# Minibinder mutations against a PqqD family protein

The target is a PqqD family protein from Bacillota.

Target sequence: MEPIASPTRSDLLQKINEKKYRVNSDYLLREIAGEYAIIPVGTACQISNAVMVPNDTAAFLWNAFQQPRTISEVVAQALEEYEAAEDTIQNSALNFVHDTLRYALLEEVISL

Starting binder sequence: PILLEGGVLEIIEKDGKEYYQVINEKTGRIQMEDPVSKMSEETAIDFAKYFLQNDYDKDKFFFN

A model of the two together, with the target as the first chain:
């Protein structure tokens, strides 16, 4: 009987990559004067009026999470549109989800 | 405190707010520090486990 080994990168990613996330509808992505901006609306506007300016990567990922999506699905979409390595795209998507969850820009979607 | 592979997750308080703080035991550095109000404990633990064991660019900036 082998001892229980530490989880691999694949094991850890499985839990994170199979959860569904969606952009918080209290924030809108708008293009203003040729630049993208994420603008708080509704309840979020009562908390903050700060406008966030995403780079091109963040704008792509934000749009990809407009519908409930897993990180795995978004990575697959990005691989069709970018020539970056899968590992690079995976890390970018994971970091994006973490950063946006902590600020409530994304939210976890519970599947029934 | 929660003992993880390669680090410790604990809740700390700063200015009346609670945060999940993850300390990397090898470097002694803060690996992750997130508001408790924004992230469930399960999600925080899952990210902490990943960040403690995987070396990737956490400093990638998405917003200006």

Every structure and binding outcome here is a prediction from a modeled interface, not a measurement.

## Design 1: F61→Q

Is the binder carrying F61→Q predicted to bind the target more strongly?

No, it appears comparable. This loop position hydrogen-bonds to target N55 through its backbone, which glutamine does too, so the aromatic ring seems dispensable. The starting binder remains the running best.

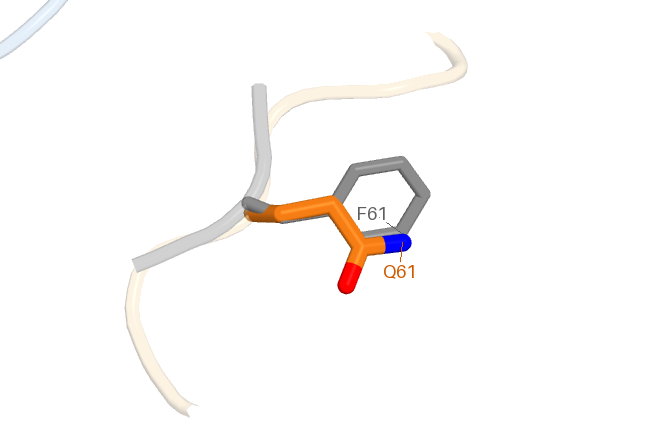
Binder mutation F61→Q, with the old side chain gray and the new one orange; target residues, blue in close-ups, are too distant to appear here. Here and below, any dashes link polar atoms that lie close in one sampled model; some don't hold up in repeat predictions, and the text doesn't count them.

## Design 2: D46→N and K49→E

Is any binding benefit expected from D46→N with K49→E?

Yes, a benefit is predicted. In the binder's helix, N46 still rests against target K15 but gives up the aspartate's salt bridge to K19. Position 49 trades packing on target L12 for a salt bridge with K15. Replacing a positive charge with a negative one near that lysine plausibly helps, though neither mutation is tested alone. Both enter the running best.

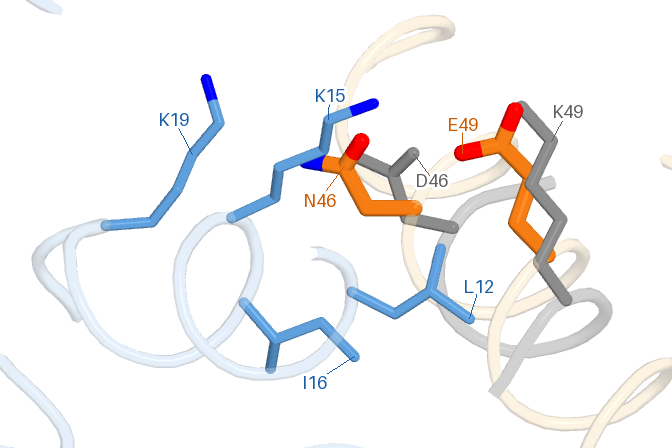
Binder mutations D46→N and K49→E with target L12, K15, I16 and K19.

## Design 3: E49→K and N64→S

Plainly put, does E49→K with N64→S help or harm predicted binding?

It harms it. Binder position 49 loses its salt bridge to target K15 and returns to L12. At the binder's C-terminus, S64 keeps the backbone hydrogen bond to target V53, while binder Y50 gains a hydrogen bond to target N91. The lost charge pair is the likelier cause, although the serine may contribute. Neither mutation is kept.

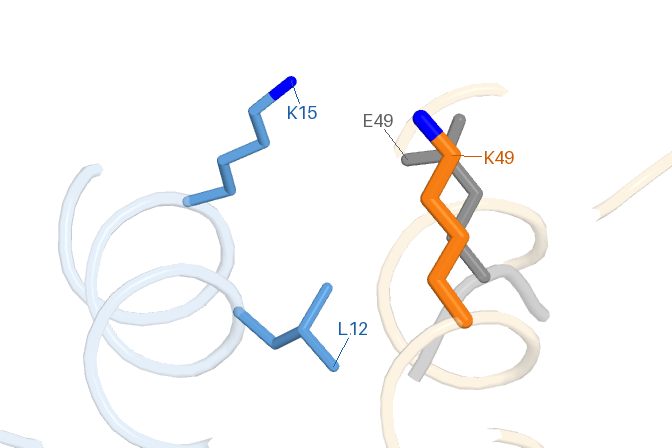
Binder mutation E49→K beside target L12 and K15.

## Design 4: M39→H

True or false: relative to the running best, M39→H is expected to favor binding?

False; it is predicted to disfavor binding heavily. In its binder loop, M39 only grazes target H98, L101, R102 and E108, yet the histidine variant cannot be placed reliably on the target. A rigid, polar ring may fit poorly where a flexible chain lies, but these light contacts do not explain so large a loss. M39 stays.

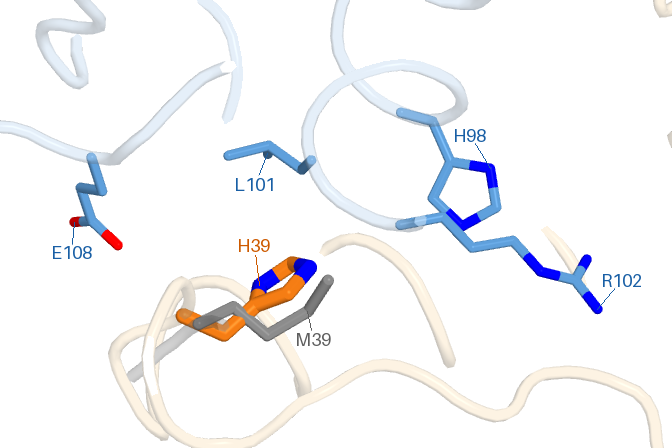
Binder mutation M39→H with target H98, L101, R102 and E108.

## Design 5: M39→N and F63→Q

Is M39→N with F63→Q deleterious to modeled binding?

Yes, the pair is predicted to be deleterious. In the binder's tail, F63 lies against a largely nonpolar patch of target I38, P54, A58, T100 and L105; glutamine makes only a backbone hydrogen bond to V53. Binder N39 remains at the fringe of contact. The pose shifts, and despite new polar contacts elsewhere, binder D34 loses its hold on target H98 and its salt bridge to R102. Either mutation could be responsible, and both are dropped.

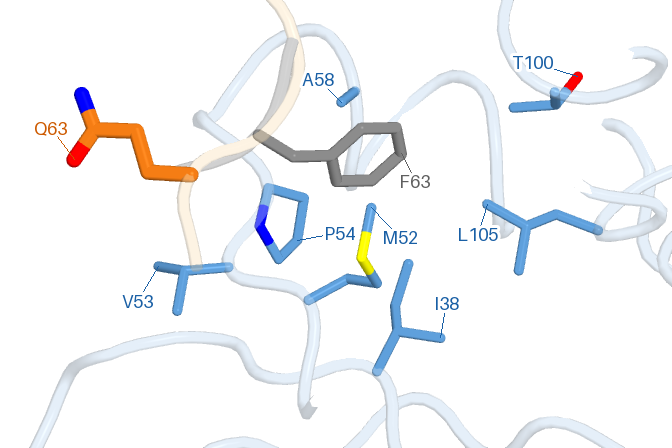
Binder mutation F63→Q with target residues including I38, V53, P54 and T100.

## Design 6: K58→Y and F63→L

Is the variant with K58→Y and F63→L predicted to bind more strongly?

No, it appears to bind more weakly. Binder loop position 58 loses its salt bridge to target D99, and tyrosine finds no lasting partner. Binder L63 leaves the phenylalanine's patch for target V53, while binder F61 and F62 lose their backbone bonds to target N55. Both the missing charge pair and the rearranged tail may matter. The running best is unchanged.

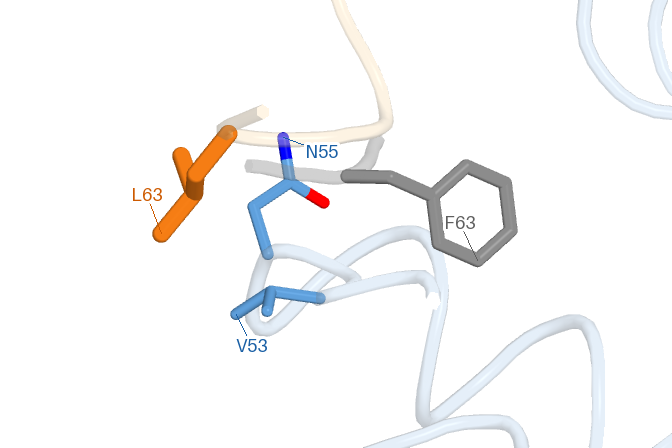
Binder mutation F63→L near target V53 and N55, with the old binder laid onto the new pose.

## Design 7: E42→D

Does E42→D bring any predicted binding benefit?

No benefit, and no harm. In the binder's helix, E42 both packs against target K19 and forms a salt bridge with it. The shorter aspartate keeps only the bridge, and binder F63 loses touch with target A58. Either acid seems adequate here, and E42 is retained.

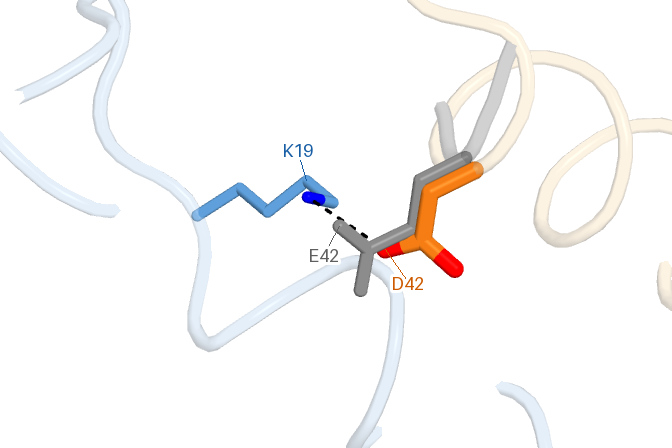
Binder mutation E42→D beside target K19.

## Design 8: K38→T

In plain terms, is K38→T expected to help or harm binding?

It is predicted to help. Binder loop residue K38 lies against target R102 and A104, whereas threonine touches only R102. The contacts alone do not explain the gain, though removing a positive charge beside an arginine may relieve repulsion. T38 joins N46 and E49 in the running best.

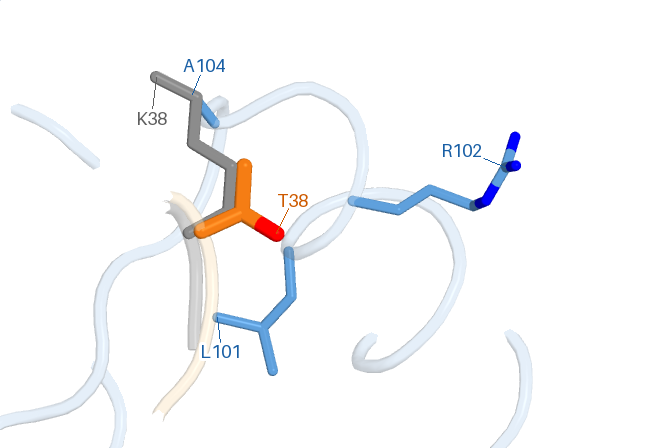
Binder mutation K38→T with target L101, R102 and A104.

## Design 9: T43→H

True or false: compared with the running best, T43→H would favor modeled binding?

False; predicted binding is far weaker. T43, in the binder's helix, packs against target E108 and hydrogen-bonds to it. Histidine reaches further, adding target K19, L101 and a hydrogen bond to Y21, but E108 loses its hydrogen bonds from both binder positions 43 and 40. The larger ring probably disrupts a polar network worth more than the added packing. T43 stays.

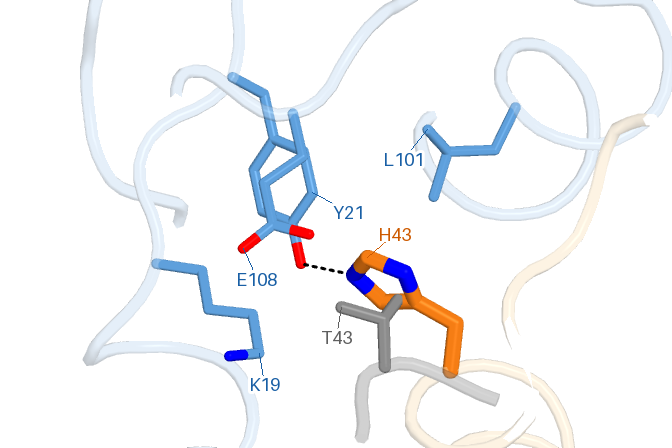
Binder mutation T43→H with target K19, Y21, L101 and E108.

## Design 10: F62→L and N64→H

Is F62→L with N64→H predicted to be deleterious to binding?

Yes, it is. Binder F62 spans target T57, A58, N95 and F96, while leucine reaches only N95 and F96. Binder H64 keeps the backbone bond to target V53 and adds packing there, but binder F61 loses its bond to target N55. Reduced coverage at position 62 is a reasonable explanation, though it is not isolated. Neither mutation carries forward.

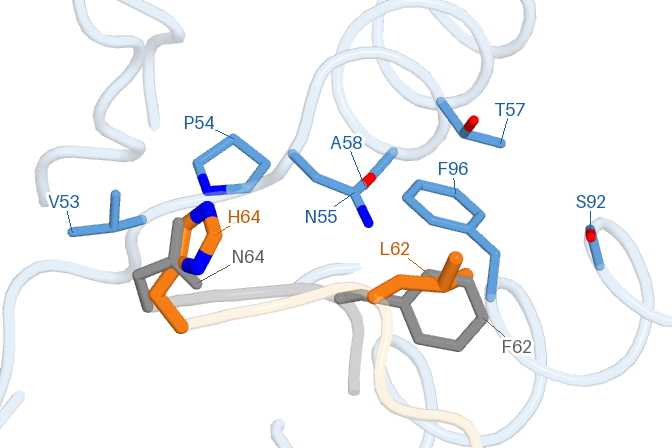
Binder mutations F62→L and N64→H with target residues including V53, N55, T57, A58 and F96.

## Design 11: S40→V

Is the S40→V variant predicted to bind the target more strongly?

No, it appears to bind far more weakly. Binder loop residue S40 hydrogen-bonds to target E108 through both backbone and side chain. With valine, no dependable bound arrangement emerges. Valine has no hydroxyl to offer the carboxylate, and its branched shape may also crowd the site. Serine is retained.

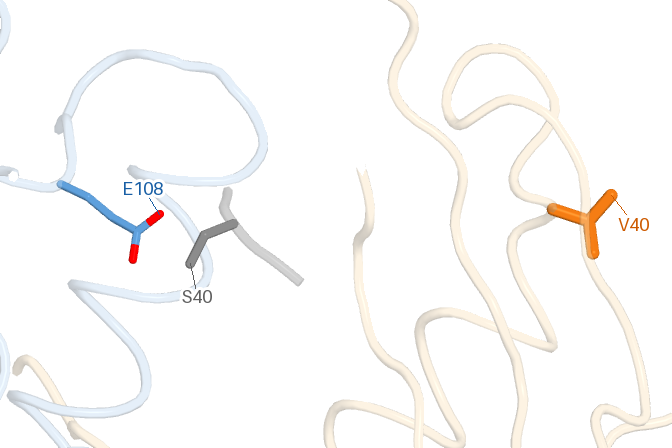
Binder mutation S40→V near target E108, with the variant laid onto the earlier design's pose.

## Design 12: D34→V

Is there any computed binding benefit from D34→V?

None; it is a large predicted liability. From the binder's fourth strand, D34 packs against target H98 and R102, hydrogen-bonding to the first and forming a salt bridge with the second. Valine retains only packing on R102, and neighboring binder E33 loses its backbone bond to that arginine. This polar site appears to need the carboxylate, and D34 stays.

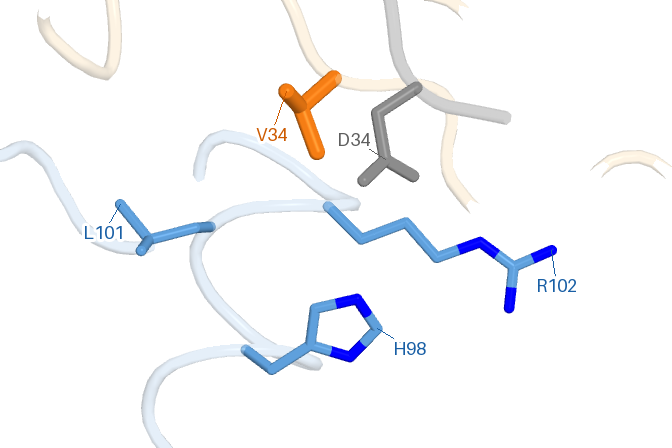
Binder mutation D34→V with target H98, L101 and R102.

## Design 13: K58→Y and F63→L with T38 in place

Does K58→Y with F63→L help or harm predicted binding now that the running best carries T38?

It harms it greatly. This time binder position 58 has no stable target contact before or after mutation. Position 63 exchanges target I38, P54 and T100 for M52, and binder F62 and N64 lose their backbone bonds to target N55 and V53. That points toward the leucine unseating the tail, without proving it. The pair is again set aside.

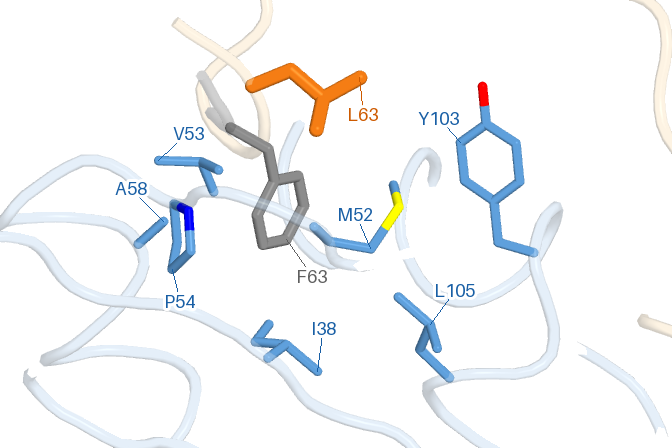
Binder mutation F63→L with target residues including I38, M52, V53 and P54.

## Design 14: D34→K and T38→Y

True or false: D34→K with T38→Y is expected to favor binding over the running best?

False; the pair is predicted to disfavor binding sharply. Binder K34 still packs against the target and bonds to the backbone of its H98, but puts a like charge beside R102 in place of a salt bridge. Binder Y38 moves from target R102 to A104, E107 and the backbone of E108. The links from binder E33 to target R102 and from binder E49 to target K15 also break. Charge reversal is a likely contributor, given the D34→V result. Neither mutation is kept.

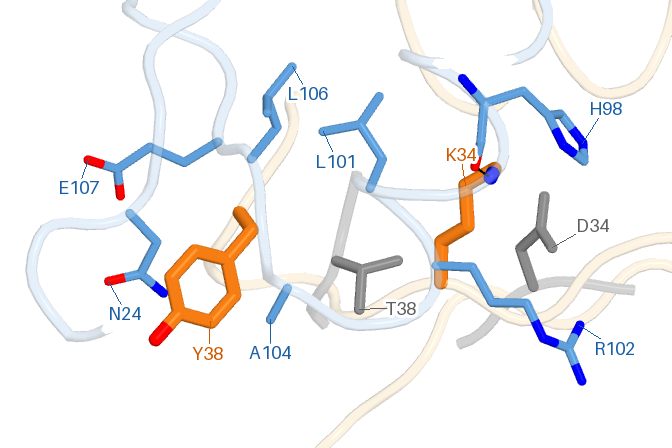
Binder mutations D34→K and T38→Y with target residues including H98, R102, A104 and E107.

## Design 15: N54→E

Is N54→E deleterious to predicted binding?

Yes, it is deleterious in the model. N54, in the loop after the binder's helix, rests against target R9. Glutamate could in principle pair with that arginine, but it makes no persistent target contact. A new backbone bond from binder D57 to target N91 apparently fails to compensate, and N54 stays.

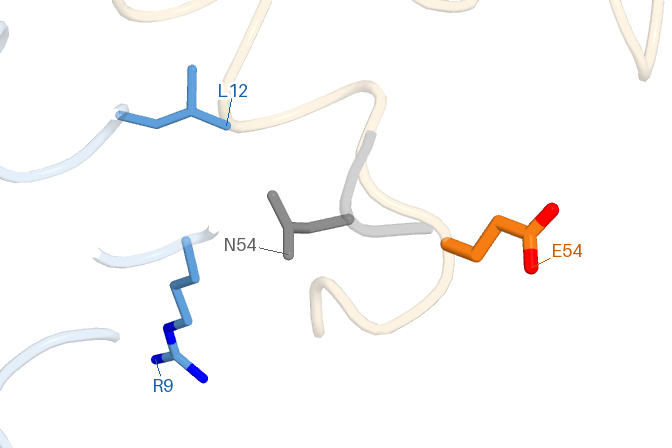
Binder mutation N54→E near target R9 and L12.

## Design 16: F62→T

Is the F62→T variant predicted to bind more strongly?

No, it appears to bind more weakly. Threonine gives up the ring's packing on target T57, A58, N95 and F96 and merely brushes P54. The binder's tail also loses its backbone bonds to target N55 and V53, suggesting that the ring holds this stretch in position. F62 is retained.

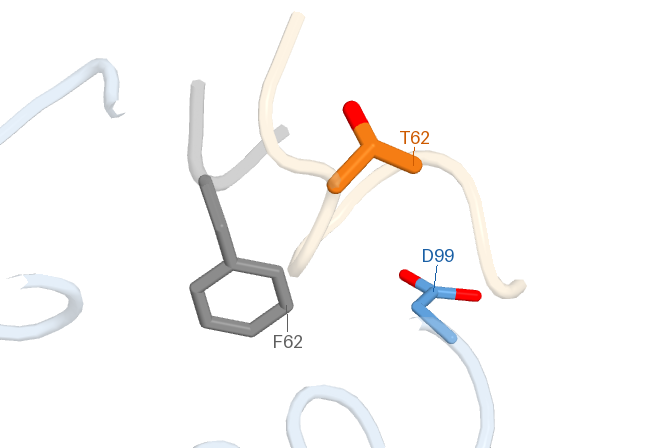
Binder mutation F62→T near target D99, with the old binder laid onto the new pose.

## Design 17: T43→Y

Is any binding benefit predicted for T43→Y?

None; it is modeled as a severe liability. Binder T43 hydrogen-bonds to target E108, whereas the tyrosine variant settles into no trustworthy pose. Together with the histidine result, this suggests that the position does not accommodate a ring, even one able to donate a hydrogen bond. The running best keeps threonine.

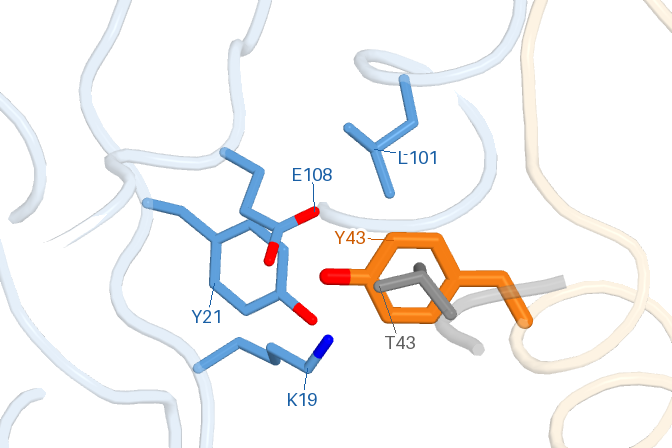
Binder mutation T43→Y with target K19, Y21, L101 and E108.

## Design 18: E33→A and F47→M

Put simply, does E33→A with F47→M help or harm modeled binding?

It harms it, by a wide margin. On the binder's strand, A33 preserves the backbone bond to target R102. In the helix, F47 fits against target I16, L94, H98 and L101, while methionine touches only V97 and H98. Binder N54 also leaves target R9. Losing the broad aromatic surface is the more probable cause, though the alanine cannot be cleared. Both mutations are dropped.

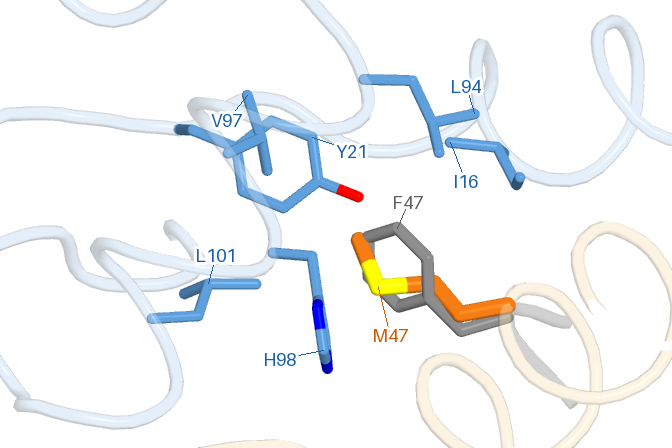
Binder mutation F47→M with target I16, Y21, L94, V97, H98 and L101.

## Design 19: S40→H and F63→Y

True or false: relative to the running best, S40→H with F63→Y would favor predicted binding?

False; binding is predicted to be much weaker. Binder H40 keeps the hydrogen bonding to target E108 and adds packing on E108 and I110. Binder Y63 leaves target I38, P54 and T100 and scarcely reaches V53, while binder F62 loses its backbone bond to target N55. The added hydroxyl may suit that largely nonpolar patch poorly, but the histidine's share is unknown. Neither mutation is adopted.

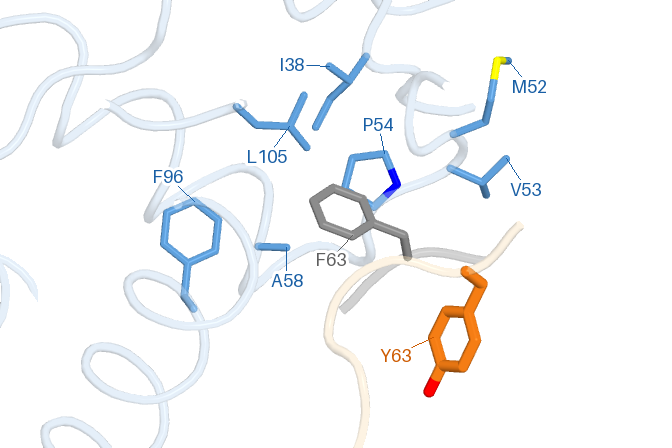
Binder mutation F63→Y with target residues including I38, M52, V53 and P54.

## The overall best design

Design 8 is the best overall, carrying K38→T, D46→N and K49→E. Its interface is modeled with confidence, and it is predicted to bind far better than the starting binder.

Final binder sequence: PILLEGGVLEIIEKDGKEYYQVINEKTGRIQMEDPVSTMSEETAINFAEYFLQNDYDKDKFFFN

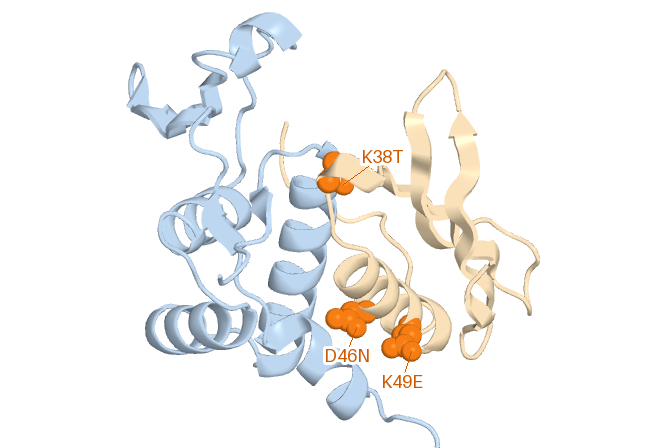
The whole final complex, with the target pale blue, the binder pale orange and the side chains that differ from the start as orange spheres.

## What this target wants from a binder

The predictions favor phenylalanine at three binder positions: 47 against target I16, L94, H98 and L101; 62 against target T57, A58, N95 and F96; and 63 against target I38, P54 and T100. Every design replacing one fares worse, although only position 62 is changed alone. The two tail rings seem to support backbone bonds to target N55 and V53, while position 61 tolerates glutamine.

They also favor compact polar partners, with binder D34 facing target H98 and R102, and binder S40 and T43 offering hydroxyls to target E108. Acids suit the target's lysines: either glutamate or aspartate at binder position 42 for K19, and glutamate at 49, alongside N46, for K15. Near target R102, a neutral threonine at binder position 38 is preferred to lysine.

On the binder, the predictions argue against positive charges facing target K15 or R102, rings at position 43, valine at 34 or 40, histidine at 39 and glutamate at 54. Extra packing appears to be a poor trade when it costs the hydrogen bonds to target E108.